# Variants of a helical minibinder against a Rieske domain

The target, a Rieske domain-containing protein from Alcanivoracaceae (possibly one domain of it): MTRGAFLFQRLLRLDQLHDGLKARFRLGRHELLLVCVGTEVFILDARCPHAGADLGRGSLSGYQLRCPGHGQTFDVRAGGRAGQPARYPVVYDGQWLGVEL

The starting 70-residue binder: SLKELRRQSQEVKNKLVAIFTEEGKQSRKGREAFYAANAKEMKALLKELFRLNRLIKALAKALGLSPDNQ

Backbone model:
């Protein structure tokens, strides 16, 4: 791993962003879920932290993301807290939105 | 018109790209401070971009998305 170097991983073009967007990505061993609520963009671990269900198959209503496994809901704003899906900072590069991993 | 909406979208994207270019000059630590200082402007530009993306998609669909019939 290069010192201070993170690899920018493109997820979406800026033209693809809209309210209600929910998109799943696989980047190596990372499975990510991108959601838009209003103009806010959240990038989360796509796997439910309790049972590993695919949150990409869940429903999004407002900030509430419903796990398809047992119907548990997660507030996407709470991502990264204990018991919540991990959250990744959004990074912009040119006309791309993505993550540094 | 679709052409005008795409022009407006490109103008918003150009402004966002200018901000992203300046952000890329920051160290990793300085990047967080840069985002905080520019958060209001970025939020406003993203709001406009989302609005234009939605309008462009709706109008292109209504027109059939055929470049030969535009």
């Amino acid at each position: 791993m290069t010192r201070g170097a993170f690899l920018f991983q493109r997820l979406l073009r800026l033209d693809q962003l809209h309210d209600g967007l929910k998109a799943r990505f696989r980047l190596g061993r990372h499975e990510l879920l991108l959601v838009c609520v209003g103009t806010e963009v959240f990038i989360l671990d796509a796997r439910c932290p309790h049972a590993g269900a695919d949150l990409g198959r869940g429903s999004l209503s407002g900030y509430q993301l419903r796990c398809p496994g047992h119907g548990q809901t997660f507030d996407v704003r709470a991502g990264g807290r204990a018991g919540q899906p991990a959250r990744y900072p959004v990074v912009y590069d040119g006309q791309w939105l993505g993550v540094e991993l | 018109s679709l052409k005008e909406l795409r022009r407006q979208s490109q103008e918003v994207k150009n402004k966002l790209v200018a901000i992203f270019t300046e952000e890329g000059k920051q160290s990793r630590k300085g990047r967080e401070a840069f985002y905080a200082a520019n958060a209001k402007e970025m939020k406003a530009l993203l709001k406009e971009l989302f609005r234009l993306n939605r309008l462009i998609k709706a109008l292109a669909k209504a027109l059939g998305l055929s470049p030969d019939n535009q």

The site spans two patches of the target. One includes helical L14 and D15, strand residue C36, and loop residues L17, H18 and T39. The other runs from V90 through a short strand bearing Y92 to a loop at G94 and Q95, with E100 nearby.

Every structure and binding outcome here comes from computation, with nothing measured. Each trial mutates the incumbent, the best design so far, and is compared with it.

## Trial 1: K to E at position 47, N to H at position 53

Binder K47 rests against target T39, while binder N53 hydrogen-bonds to the target backbone at L14, D15 and L17. With glutamate and histidine in their places, the design is expected to be a stronger binder and becomes the incumbent.

E47 still meets target T39, and H53 lies against target D15 without the hydrogen bonds. Other contacts rearrange: binder E23 reaches target Y92, and binder R28 forms a salt bridge with target E100. These distant gains may explain the result, but neither mutation can be credited alone.

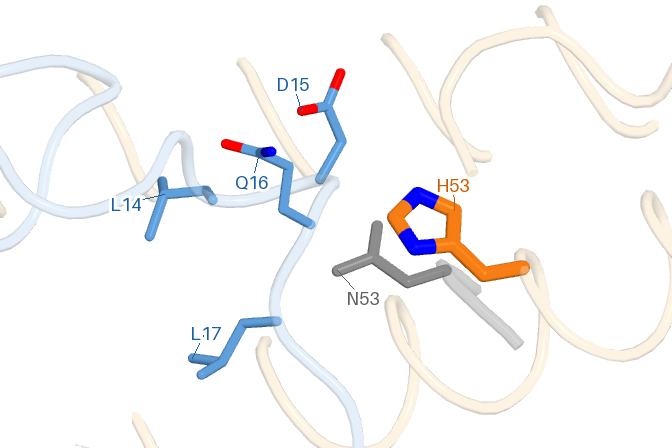
N to H at position 53 near target L14, D15 and L17, with the old side chain gray, the new one orange and target residues blue. The close-ups each come from a single predicted structure, whose polar contacts are dashed; some don't hold up in repeat predictions, and the text doesn't count them.

## Trial 2: Y to R at position 35

Binder Y35, on the second helix, has no consistent contact with the target. The predicted effect of arginine is positive, and the mutation is carried forward.

R35 hydrogen-bonds to the backbone of target V90 and lies against Y92, while binder L16 and L49 gain contact with target L14. The benefit could come from replacing the ring or from wider settling of the interface, so the hydrogen bond need not be its cause.

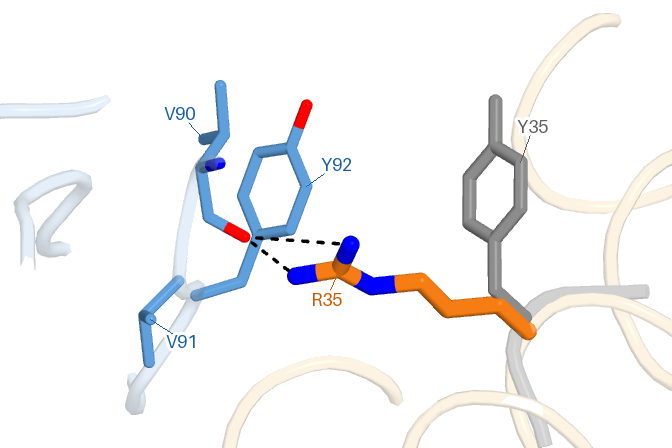
Y to R at position 35, beside target V90, V91 and Y92.

## Trial 3: R to K at position 35

Lysine keeps the charge of binder R35, which engages target V90 and Y92. The mutation is predicted to be tolerated, and the incumbent stays.

K35 retains the backbone hydrogen bond but leaves target Y92, which binder M42 now touches. Arginine's particular shape seems dispensable.

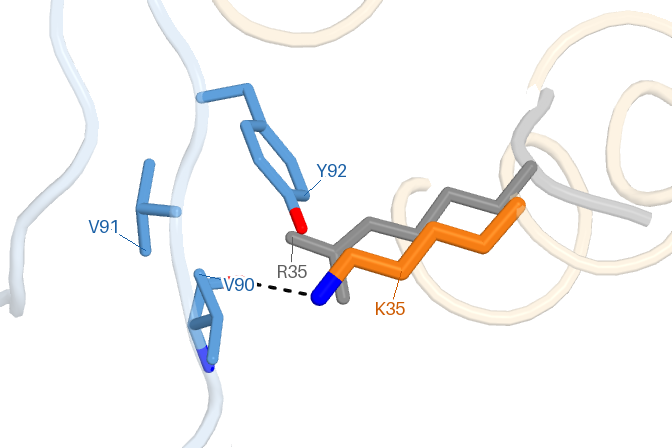
R to K at position 35, with target V90, V91 and Y92.

## Trial 4: V to S at position 17, R to L at position 31

Binder V17 sits against target G94 and Q95. Binder R31 touches target V91 and forms a salt bridge with E100. The serine and leucine variant is expected to be a much weaker binder and is set aside.

S17 only grazes target G94, L31 has no lasting contact, and the binder shifts on the target. Losing nonpolar packing and a charge pair is a plausible cause, though their shares cannot be separated.

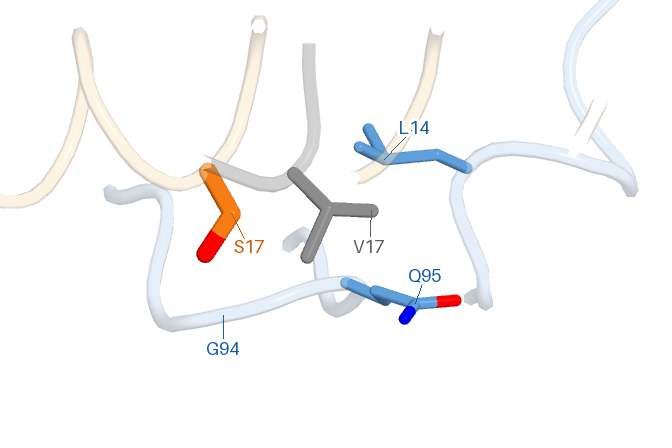
V to S at position 17, near target L14, G94 and Q95.

## Trial 5: E to V at position 23, K to L at position 43

Two charged binder residues become nonpolar: E23, which lies against target Y92, and K43, which just brushes target T39. The pair is predicted to be severely damaging and is not kept.

V23 scarcely reaches target Y92, L43 remains marginal, and binder L16 loses target L14. Short, branched valine may lack reach and suit the helix poorly, but the leucine could also contribute.

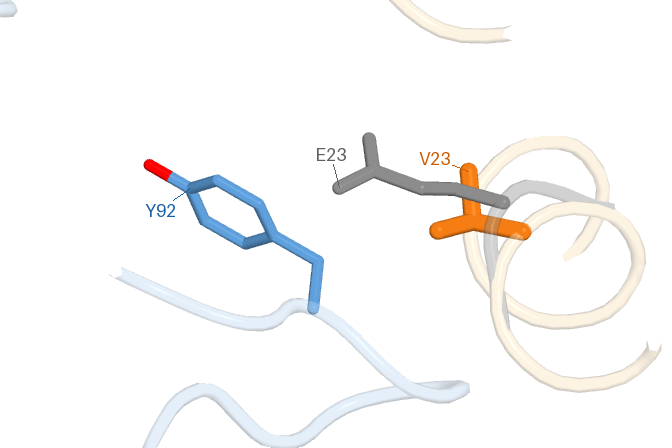
E to V at position 23, next to target Y92.

## Trial 6: T to S at position 21

Serine removes a methyl group from binder T21, which skims target D93 and G94 from the first helix. The predicted effect is neutral, so the incumbent keeps threonine.

S21 makes the same faint contacts, suggesting that the methyl does little at the interface.

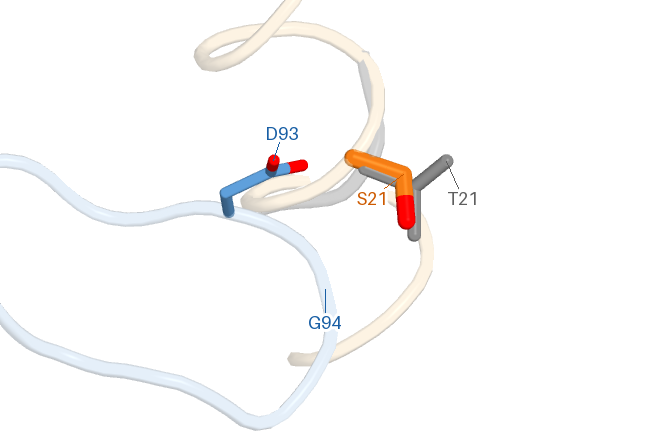
T to S at position 21, beside target D93 and G94.

## Trial 7: L to R at position 46

Binder L46, on the second helix, leans on target T39. Arginine here has a strongly negative predicted effect, and leucine stays.

R46 keeps that contact and adds a hydrogen bond to target Y92, but binder L16 and L49 both lose target L14. Fitting a long, charged side chain into this space probably costs more than the hydrogen bond returns.

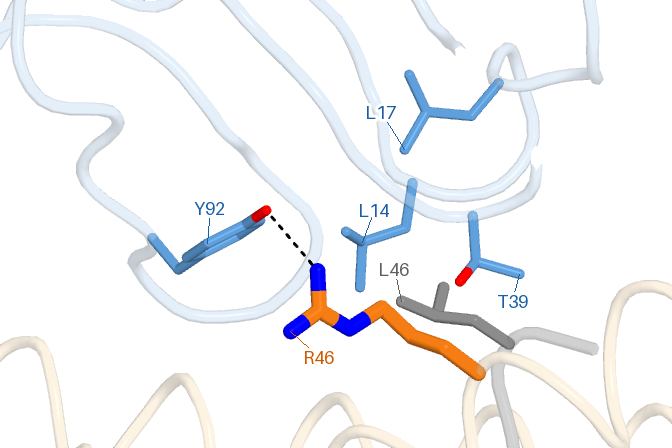
L to R at position 46, among target L14, L17, T39 and Y92.

## Trial 8: R to E at position 35

This mutation reverses the charge of binder R35, which bonds to the target V90 backbone and touches Y92. Binding is expected to be about the same, leaving the incumbent in place.

E35 cannot donate that hydrogen bond and only brushes both residues. Neither the bond nor the positive charge appears essential.

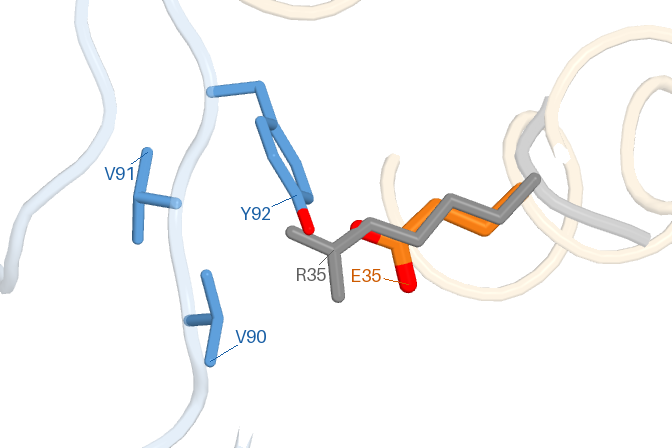
R to E at position 35, facing target V90, V91 and Y92.

## Trial 9: E to M at position 23, R to Y at position 35

Binder E23 and R35 both touch target Y92, and R35 also bonds to target V90. Methionine together with the original tyrosine is predicted to be tolerated, without displacing the incumbent.

M23 preserves the packing against target Y92, perhaps because it is long and flexible like glutamate, while Y35 hardly reaches that ring. The contacts do not explain why undoing trial 2 carries no evident cost here.

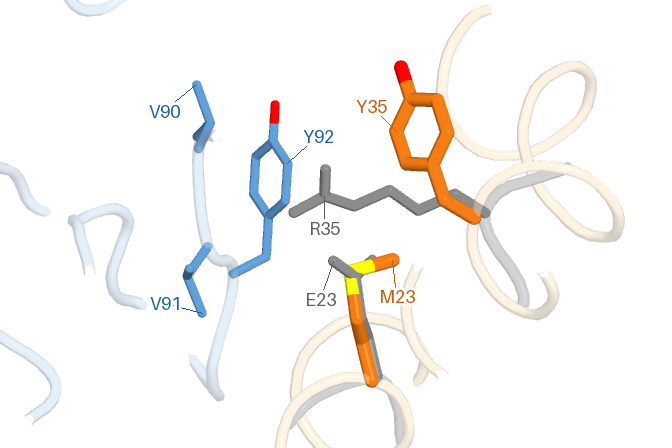
E to M at position 23 and R to Y at position 35, with target V90, V91 and Y92.

## Trial 10: L to Y at position 49, H to N at position 53

Binder L49 contacts target L14, and binder H53 now only grazes target D15. Introducing tyrosine and restoring asparagine is predicted to be advantageous, and both enter the incumbent.

Y49 covers target L14 and D15, whereas N53 does not recover its starting hydrogen bonds or any steady contact. The broader ring is a plausible source of the gain, although the pair was not separated.

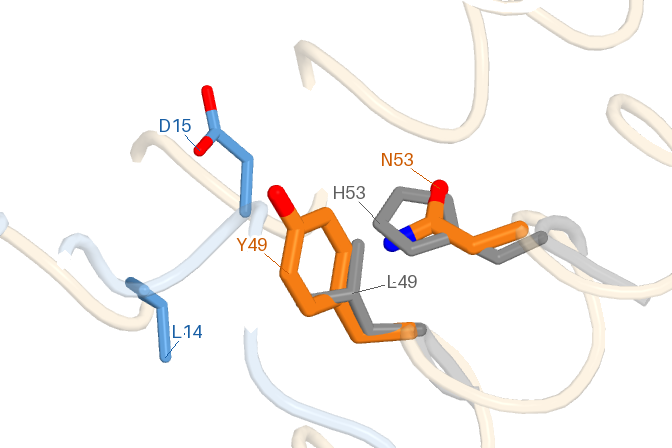
L to Y at position 49 and H to N at position 53, near target L14 and D15.

## Trial 11: R to Y at position 31, F to V at position 50

Binder R31 touches target V91 and pairs with E100. Binder F50 nestles among target L17, H18, D19, C36 and T39. With tyrosine and valine, the predicted effect is strongly negative, and the incumbent stands.

The variant cannot be placed reliably on the target, so its contacts are unknown. Loss of the salt bridge, the large ring or both may be responsible.

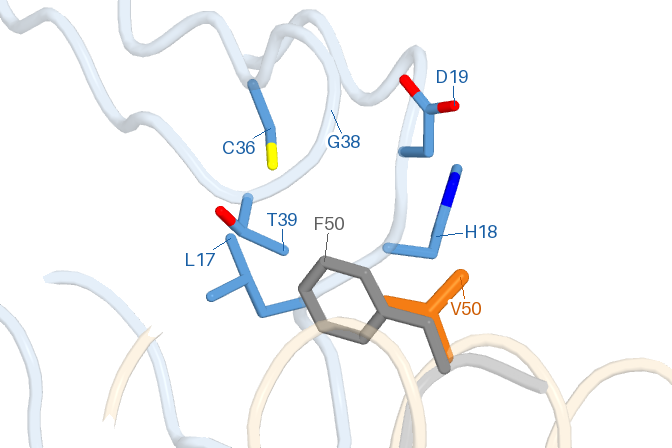
F to V at position 50, overlaid on the incumbent's pose among target L17, H18, C36 and T39.

## Trial 12: T to S at position 21, R to E at position 35

Binder T21 skims target D93 and G94, while binder R35 engages target V90 and Y92. Serine and glutamate together leave predicted binding essentially unchanged and are not adopted.

S21 stays peripheral, and E35 only brushes target V90. Binder F20 gains a backbone hydrogen bond with target G94, which might offset the one lost at position 35.

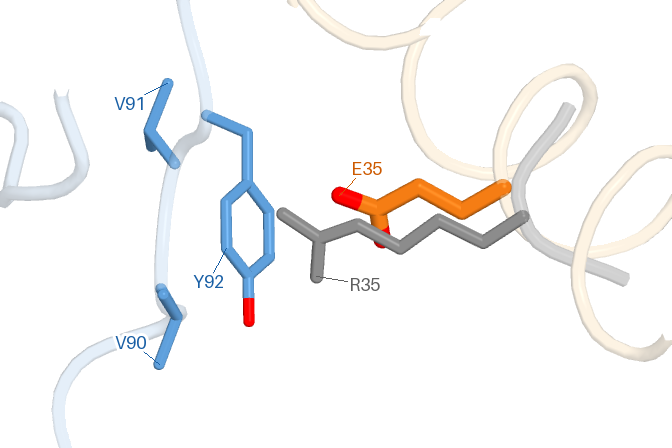
R to E at position 35, alongside target V90, V91 and Y92.

## Trial 13: R to A at position 35, F to K at position 50

Alanine truncates binder R35, a partner of target V90 and Y92, and lysine replaces binder F50 amid target L17, H18, D19, C36 and T39. A far weaker binder is expected, so neither mutation is kept.

No dependable model of the complex emerges. Because position 35 has accepted varied residues, suspicion falls on the exchange of a well-packed ring for a charge, though alanine was not tested alone.

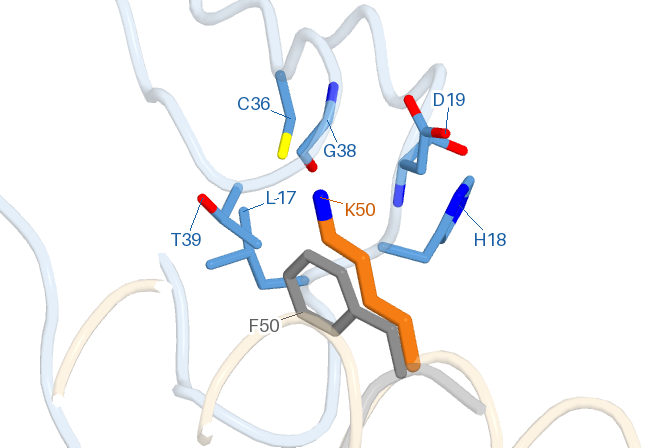
F to K at position 50, superposed on the incumbent's pose near target L17, H18, C36 and T39.

## Trial 14: E to M at position 23, F to L at position 50

Binder E23 meets target Y92, and binder F50 spans target L17, H18, D19, C36 and T39. Substituting methionine and leucine is predicted to be damaging, and the incumbent remains.

L50 holds on to target L17 and T39 but loses the others, and M23 scarcely touches target Y92. Methionine was tolerated in trial 9, albeit in another setting, so the likelier cause is that leucine cannot fill the ring's space.

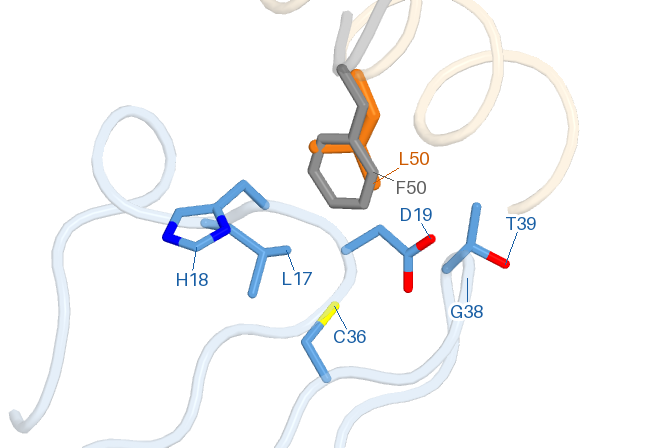
F to L at position 50, among target L17, H18, D19, C36 and T39.

## Trial 15: L to Q at position 55

Binder L55 lies on the second helix without a regular target partner. Glutamine is predicted to be tolerated but is not carried forward.

Q55 likewise stays clear of the target, which probably explains why its polarity matters little.

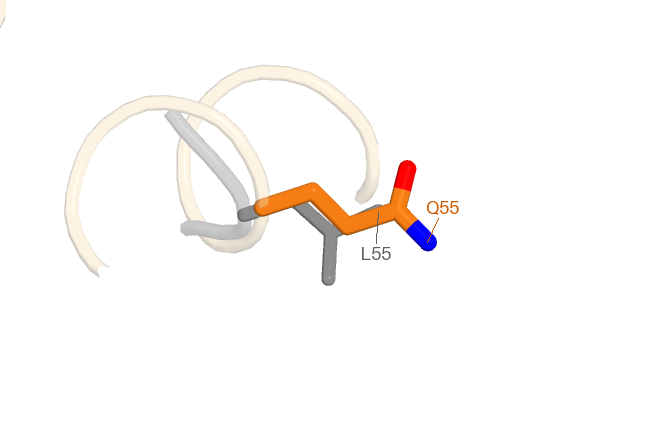
L to Q at position 55, with no target residue near enough to show.

## Trial 16: Y to F at position 49

Phenylalanine removes the hydroxyl from binder Y49, which covers target L14 and D15. The predicted effect is neutral, and tyrosine stays.

F49 touches both residues too, suggesting that the ring supplies the useful contact.

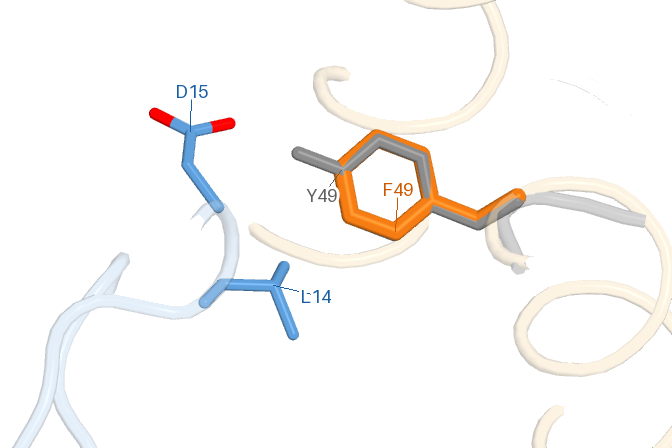
Y to F at position 49, against target L14 and D15.

## Trial 17: K to F at position 13

Binder K13, on the first helix, forms a salt bridge with target D15. The phenylalanine variant is expected to bind about as well as the incumbent, which is retained.

F13 rests on target L14 and D15, while binder Y49 loses target L14. The new packing may roughly balance the lost interactions.

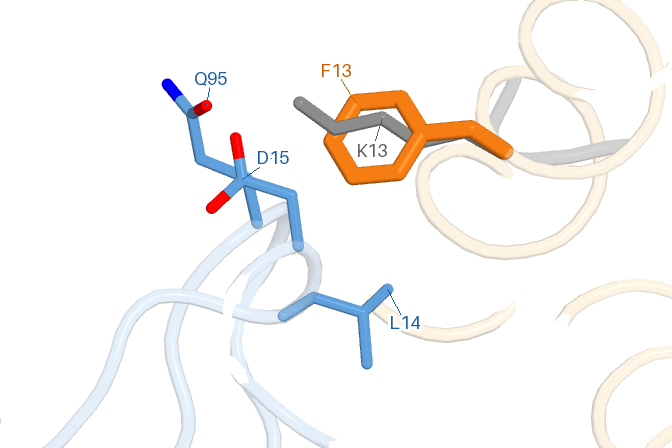
K to F at position 13, near target L14, D15 and Q95.

## Trial 18: R to E at position 35

Glutamate again replaces binder R35 at target V90 and Y92, now as a single mutation in the incumbent carrying Y49. It is predicted to be tolerated, and arginine stays.

As in trial 12, E35 makes only faint contact and binder F20 gains a backbone hydrogen bond with target G94. This supports reading position 35 as permissive.

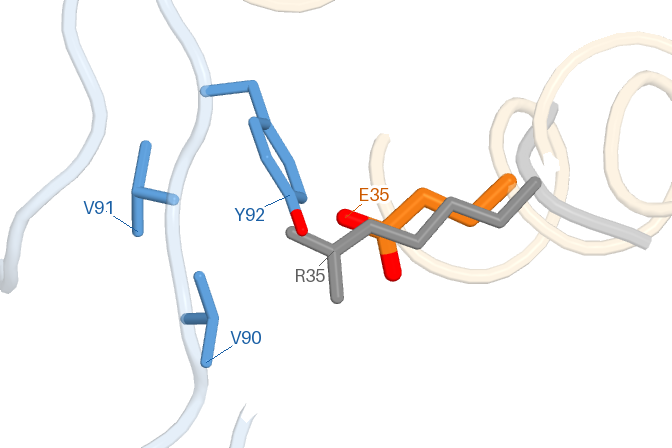
R to E at position 35, shown with target V90, V91 and Y92.

## The resulting design and the target's preferences

The best design overall comes from trial 10: SLKELRRQSQEVKNKLVAIFTEEGKQSRKGREAFRAANAKEMKALLEEYFRLNRLIKALAKALGLSPDNQ

It is expected to be a much stronger binder than the start. Its net mutations are Y to R at position 35, K to E at position 47 and L to Y at position 49.

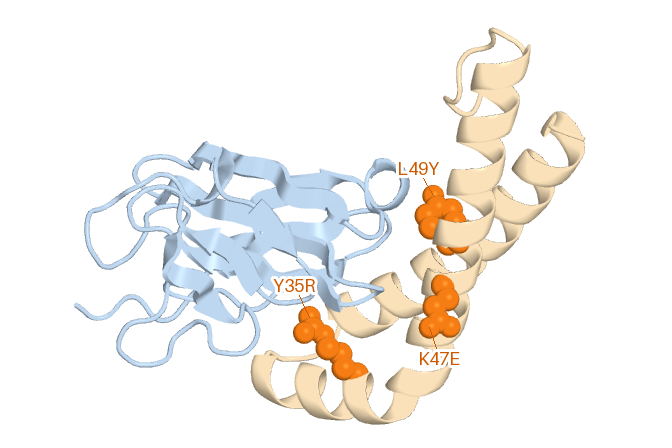
The whole final complex, with the target pale blue, the binder pale orange and side chains that differ from the start as orange spheres.

At the first patch, the predictions favor phenylalanine at binder position 50, between target L17, H18, C36 and T39, and an aromatic ring at binder position 49 over target L14 and D15. They prefer leucine to arginine at position 46. Binder E47 also touches target T39, but its own contribution is untested.

At the second patch, they favor keeping binder V17 against target G94 and Q95, a long side chain at position 23 against target Y92, and binder R31 paired with target E100. All of these inferences rest on paired mutations. Binder L16, F20 and R28 also line the modelled interface but were never varied.

Binder position 35 accepts either charge, position 13 takes lysine or phenylalanine, and positions 21 and 55 tolerate the polar replacements tried. The predictions argue against shrinking or charging position 50, shortening the side chains that reach the second patch, and giving up nonpolar packing for an added hydrogen bond.